Nanobody substitutions against a bacterial YcfA-like protein

The nanobody covers a patch of the bacterial YcfA-like protein where loops meet helices. One stretch of this surface offers a histidine, a serine and an isoleucine with arginines close by, while a neighbouring glycine-containing loop leads into a helix rich in acidic residues.

Target sequence: MSPRLPRITGIDAVAALRRGGFTVEYIKGSHYHMAHRSIPARQVIIPVHAGKTLKPKTLKSILEKAGLTIEEFLDLL

Starting nanobody: EVQLVESGGGLVQAGGSLRLSCAASGFTFSKHWMGWYRQAPGKQRVVVASISRGGSDSYPDSVKGRFTISRDNAKNTVYLQMNSLKPEDTAVYYCAKFGPYNPLIDHWGQGTQVTVSS

Computed backbone of the complex, before any changes:
């Protein structure tokens, strides 16, 4: 069965990406700017709004930029 | 025992091309991110390409458009195609294996020398 894109908040995505080797470089407004510790060119921006889940299109884009499959990301949650 | 064995380095004139190969063994290749790093004399080892287990590639601006990483999971091999080579690309090139769940590099190859003459 193909993995499904989860319905999670921006802060949940930040936590998962930290476990995946990303660090928060800086925060601008509601946007967390993250980069991979060993691959500085892998950068993602995560909108974090209290209580709101990420739109599916936004989460897809984050995962593509991070280089993570849905299965990898689910293992990080 | 994890082994990463680079090949394909050598001397090439500026503007030329080289293709590096890294033969991997001793781990489940398809489950790991891989990378190419380089180190010029007296400098830090820096990333020039990475590839996720899903095939997503990434490059710093200094090589973007000129270098291409690829992987063949059936052959346990990662490649670096280097085009439009410049003298500044002269370095030892290292294959790198990322650890499980991709937080850190846990193994390096011995390196292969690339020398670009003007």
């Amino acid at each position: 069965m193909s993995p499904r894109l989860p319905r999670i908040t921006g802060i949940d995505a930040v936590a998962a990406l930290r476990r995946g080797g990303f660090t928060v470089e800086y925060i601008k407004g509601s946007h967390y700017h993250m980069a991979h510790r060993s691959i500085p060119a892998r950068q993602v921006i995560i909108p974090v709004h209290a209580g709101k889940t990420l739109k599916p299109k936004t989460l897809k884009s984050i995962l593509e930029k991070a280089g993570l499959t849905i299965e990898e990301f689910l293992d990080l949650l | 025992e994890v082994q990463l064995v680079e090949s394909g380095g050598g001397l090439v004139q500026a503007g030329g091309s080289l293709r590096l190969s890294c033969a991997a063994s001793g781990f489940t290749f398809s489950k790991h991110w891989m990378g190419w790093y380089r180190q010029a004399p007296g400098k830090q080892r820096v990333v020039v390409a990475s590839i996720s287990r899903g095939g997503s590639d990434s490059y710093p601006d200094s090589v973007k458009g000129r270098f291409t990483i690829s992987r063949d999971n059936a052959k346990n091999t990662v490649y670096l195609q280097m085009n439009s080579l410049k003298p500044e690309d002269t370095a030892v090139y290292y294959c790198a294996k990322f650890g499980p769940y991709n937080p850190l590099i846990d193994h390096w190859g011995q390196g292969t020398q690339v020398t670009v003459s003007s």

All structures and binding changes here are computed by a model, not measured. Residues are numbered sequentially along each chain, not by an antibody scheme. Each round alters the current lead, the best nanobody so far, beginning with the starting design.

Round 1. The binder's S50, in CDR2, rests against target I39. What does S50L do?

Prediction: Computed binding goes down sharply, and the model cannot place the variant reliably. The space beside target I39 may be too tight for leucine.

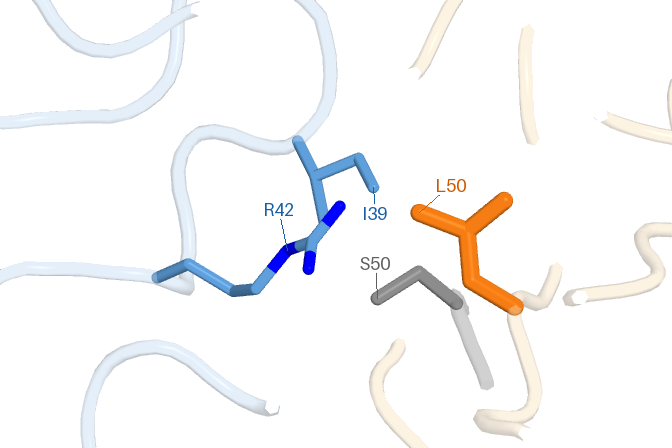
S50L near target I39 and R42, with the old side chain gray, the new one orange and target residues blue. These views use one predicted model apiece and draw its polar contacts as dashes; the description keeps to bonds found in a majority of the models.

Round 2. Binder S56 in CDR2 hydrogen-bonds to target R42 through backbone and side chain, while binder I105 in CDR3 grazes target S38. How does S56R/I105W fare?

Prediction: It scores far below the current lead, with no dependable binding arrangement. An arginine facing target R42 could be repelled, though either substitution may be responsible.

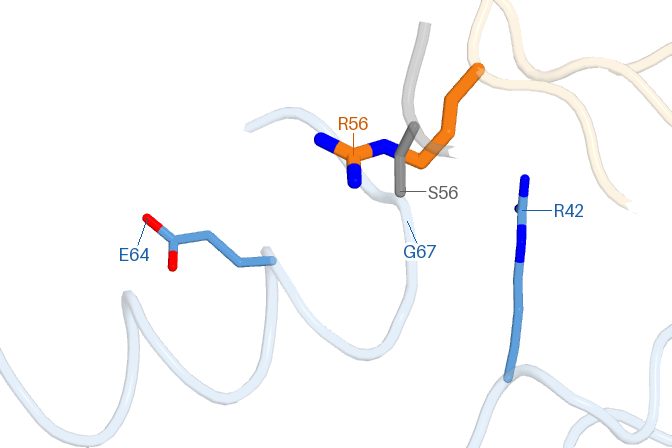
S56R with target R42, E64 and G67.

Round 3. What if S50W puts an aromatic ring where the binder's serine meets target I39?

Prediction: Predicted affinity decreases greatly, and the nanobody's placement becomes uncertain. As with leucine, crowding is a plausible cause.

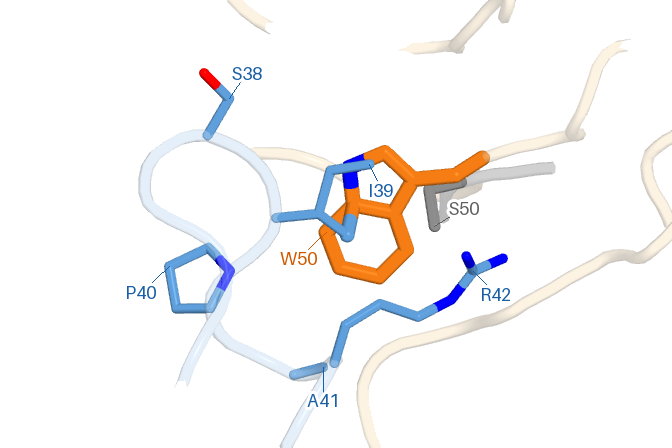
S50W beside the target stretch from S38 to R42.

Round 4. Binder S52 in CDR2 lies against target G67 and hydrogen-bonds to its backbone. What follows from S52D?

Prediction: The modelled interface deteriorates severely, leaving no trustworthy contacts to inspect. Aspartate lacks serine's hydroxyl donor and brings negative charge toward the target backbone, which probably suits this spot poorly.

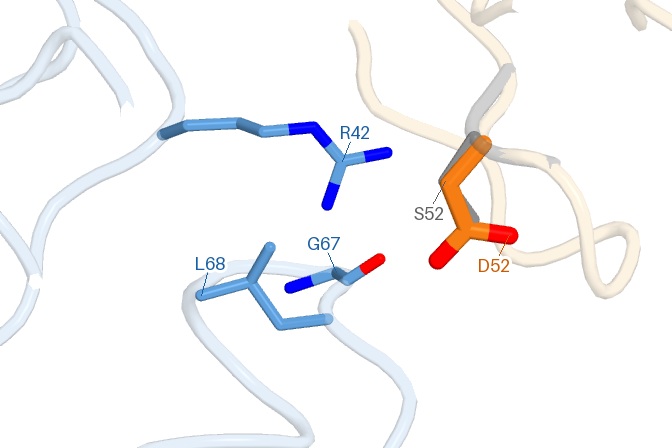
S52D laid onto the earlier design's pose, with target R42, G67 and L68.

Round 5. In CDR3, the backbone of binder N102 hydrogen-bonds to target H36. What is the effect of N102Y?

Prediction: The substitution is predicted to be very harmful, and no convincing complex emerges. Tyrosine could in principle make the same backbone bond, so its bulk may be displacing the loop.

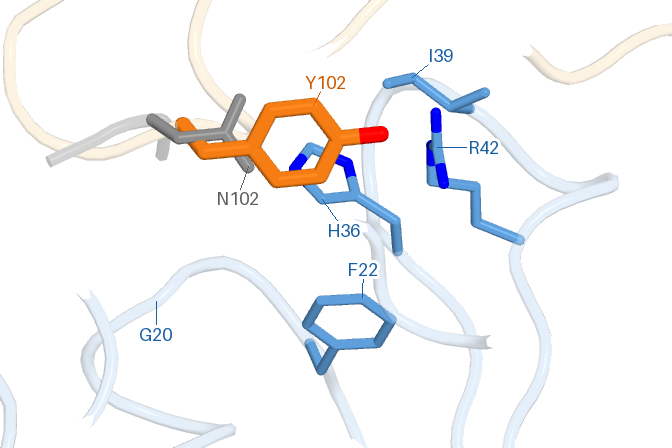
N102Y overlaid on the earlier design's pose, with target G20, F22, H36, I39 and R42.

Round 6. Binder W33 in CDR1 nestles among target I39, R42, G67 and L68 and hydrogen-bonds to target E72. How does W33F compare?

Prediction: Computed binding goes down steeply, and the model settles on no clear pose. Phenylalanine is smaller and has no ring NH, so it likely sacrifices both packing and the hydrogen bond.

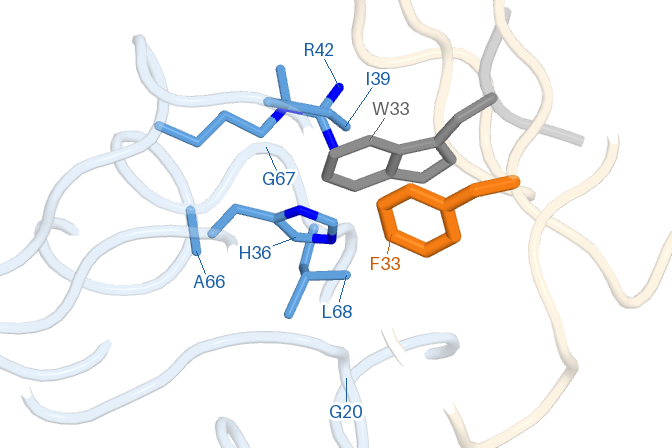
W33F among target residues including I39, R42, G67 and L68.

Round 7. Binder G54 in CDR2 only brushes target T69. What happens with G54K?

Prediction: The variant scores far below the current lead and cannot be positioned with confidence. So faint a contact does not explain the loss, but the loop may need a backbone shape that favors glycine.

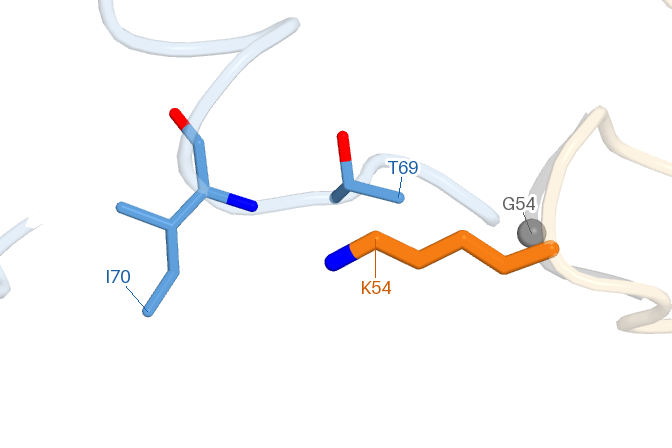
G54K laid onto the earlier design's pose, near target T69 and I70.

Round 8. Binder S50 touches target I39, and binder S56 hydrogen-bonds to target R42. What comes of S50V/S56Y?

Prediction: There is a large decrease in predicted affinity, with no reliable pose. Valine may crowd target I39, or tyrosine may disrupt the bonds to target R42; the pair does not separate these possibilities.

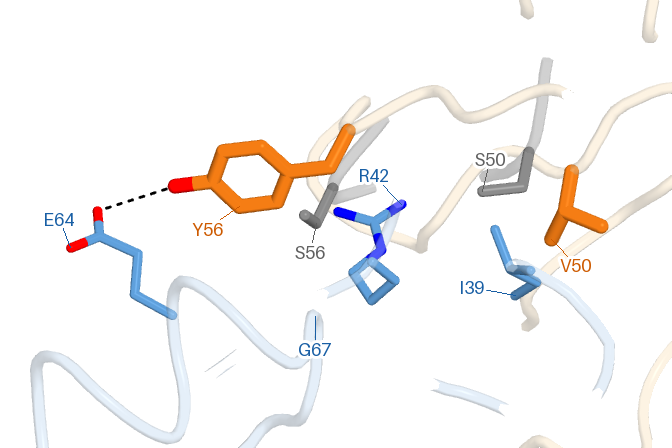
S50V/S56Y with target I39, R42, E64 and G67.

Round 9. W33Q places a flexible amide where the binder's ring contacts target I39, R42, G67, L68 and E72. How does the model respond?

Prediction: The modelled interface deteriorates badly, and its geometry is left in doubt. Glutamine can donate a hydrogen bond, which suggests that a donor alone cannot replace the broad ring.

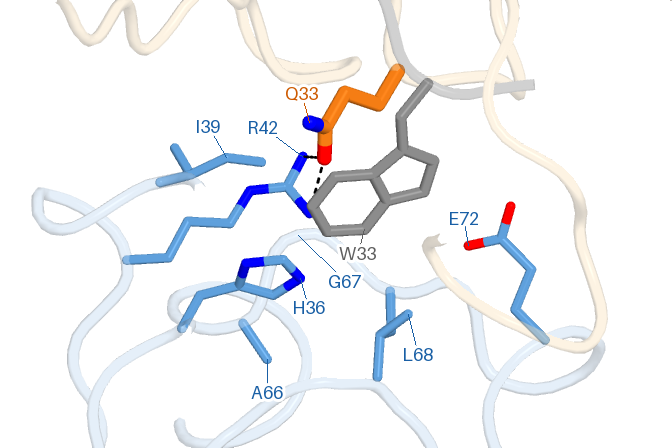
W33Q with target residues including I39, R42, L68 and E72.

Round 10. Binder W33 shares target I39 with binder F98 in CDR3, which also leans on target H36 and S38. What does W33L/F98W bring?

Prediction: Together they are predicted to be strongly harmful, giving no credible complex. A larger ring at 98 apparently does not compensate for a smaller residue at 33, though neither effect is isolated.

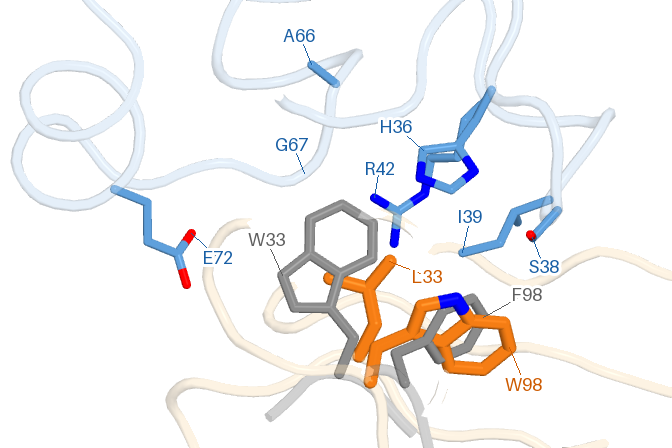
W33L/F98W with target residues including H36, S38, I39, R42 and E72.

Round 11. Binder L104 in CDR3 makes only glancing contact with target R37 and S38. What does L104D change?

Prediction: Computed binding goes up, and this variant replaces the starting design as the current lead. Binder D104 forms a salt bridge with target R37. The gain probably comes from exchanging a little-used hydrophobic group for a complementary charge.

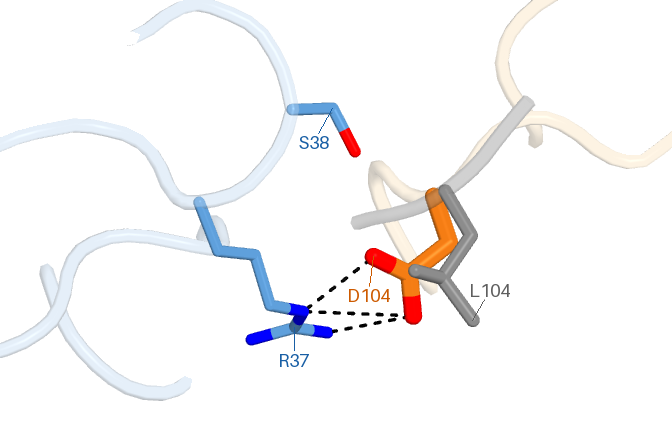
L104D beside target R37 and S38.

Round 12. In the current lead, binder F98 sits against target S38 and I39. What happens when F98Y adds a hydroxyl?

Prediction: Predicted affinity decreases sharply, and the model finds no secure placement. The hydroxyl may lack room or a hydrogen-bond partner.

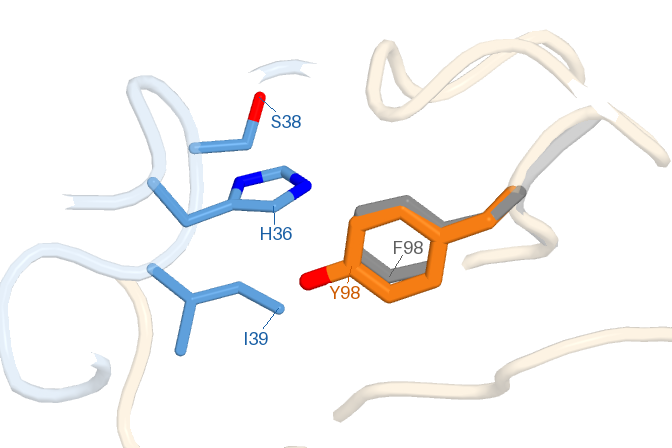
F98Y superimposed on the earlier design's pose, with target H36, S38 and I39.

Round 13. Binder W33 still spans target I39, R42, G67 and L68 and bonds to target E72. How does W33H do?

Prediction: It scores far below the current lead, without a well-defined pose. Histidine offers both a ring and an NH, so tryptophan's size and reach seem to matter, in keeping with the other replacements here.

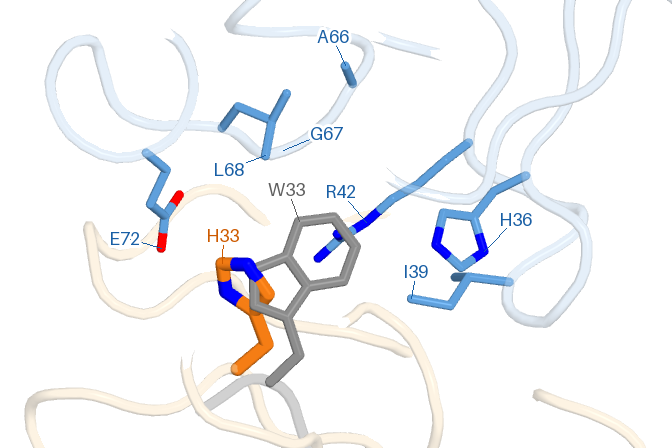
W33H among target residues including I39, R42, G67 and E72.

Round 14. Binder S58 in CDR2 touches target R42, while binder P103 in CDR3 rests on target G20 and makes a backbone hydrogen bond to target H36. What results from S58A/P103L?

Prediction: The modelled interface improves, and both substitutions join L104D in the current lead. Binder A58 still meets target R42. Binder L103 lies against target G20 and R37, and its backbone bond now goes to R37. Removing proline frees a backbone NH and may let the loop settle better, but neither substitution can take sole credit.

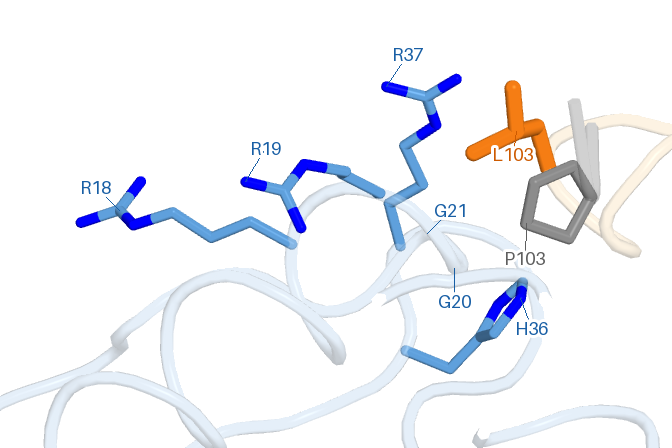
P103L with target R18, R19, G20, G21, H36 and R37.

Round 15. In CDR3, binder Y101 now rests on target L76, and binder N102 hydrogen-bonds to target E72 as well as, through its backbone, target H36. Where does Y101N/N102Y rank?

Prediction: Computed binding goes down a long way, so the pair is not kept. Binder N101 only skims target R19 and L76, and binder Y102 scarcely reaches target G20 and G21. Position 102 loses its hydrogen bonds, binder S52 its packing against target G67, and binder L103 its backbone bond to target R37. Since N102Y also fares poorly alone, it likely contributes.

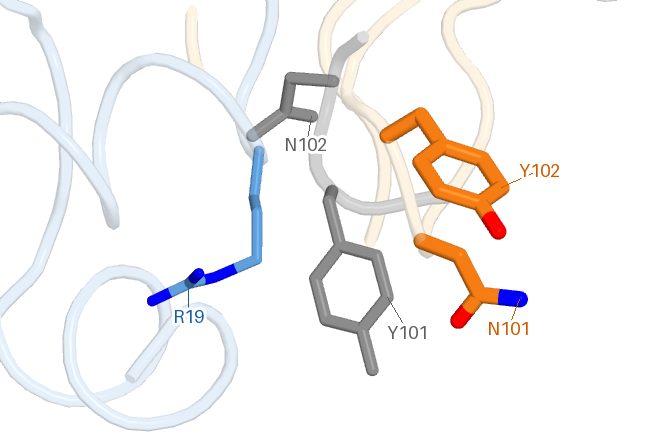
Y101N/N102Y near target R19, with the old binder laid onto the new pose.

Round 16. Binder L103 contacts target G20 and R37, with a backbone hydrogen bond to the latter. What does L103E do?

Prediction: Predicted affinity increases, making this the current lead. Binder E103 keeps the contact with target G20 and the backbone bond to target R37, but no longer packs against that arginine. Elsewhere, binder F98 regains contact with target H36, and binder D104 gains a hydrogen bond to target S38. Negative charge may suit this arginine-rich area, although the glutamate forms no modelled salt bridge.

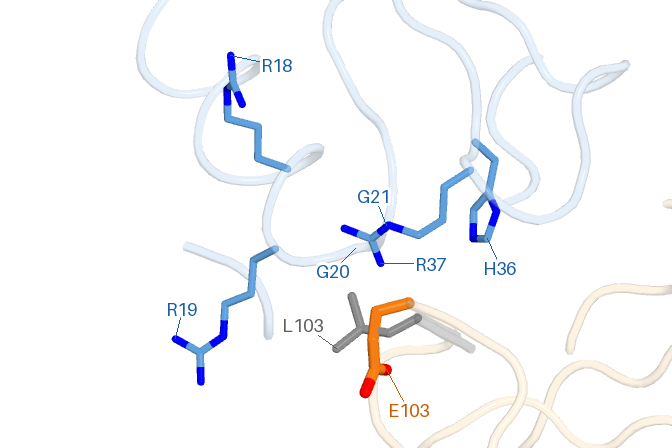
L103E with target R18, R19, G20, G21, H36 and R37.

The best design of the series carries S58A/P103E/L104D. It scores far above the starting nanobody, and its interface is predicted with confidence.

Final nanobody: EVQLVESGGGLVQAGGSLRLSCAASGFTFSKHWMGWYRQAPGKQRVVVASISRGGSDAYPDSVKGRFTISRDNAKNTVYLQMNSLKPEDTAVYYCAKFGPYNEDIDHWGQGTQVTVSS

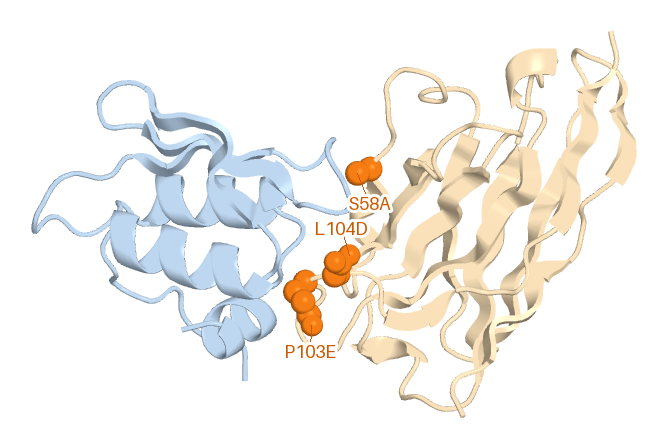
The whole final complex, with the target pale blue, the binder pale orange and the side chains changed by S58A/P103E/L104D as orange spheres.

What does this target want from a binder?

The predictions favor an aromatic core around target I39: tryptophan at binder position 33, which also hydrogen-bonds to target E72, and phenylalanine at 98. In the binder's CDR2 they favor small residues, with serine at 50, 52 and 56 facing target I39, G67 and R42 respectively, and glycine at 54. Alanine is accommodated at 58, though positions 56 and 58 are changed only in pairs. Two untested binder residues add polar contacts in the final model: framework Y37 bonds to the backbone of target S38, and R53 forms a salt bridge with target E71.

In the binder's CDR3, the predictions favor asparagine at 102, bonded to target H36 and E72, and acidic residues at 103 and 104 near target R37 and S38. The salt bridge first seen for binder D104 is absent from the final model, so general charge complementarity may matter more than one fixed pairing. The binder changes to avoid, by these predictions, are a smaller residue at 33, added bulk at 50, aspartate at 52, lysine at 54, and tyrosine at 98 or 102.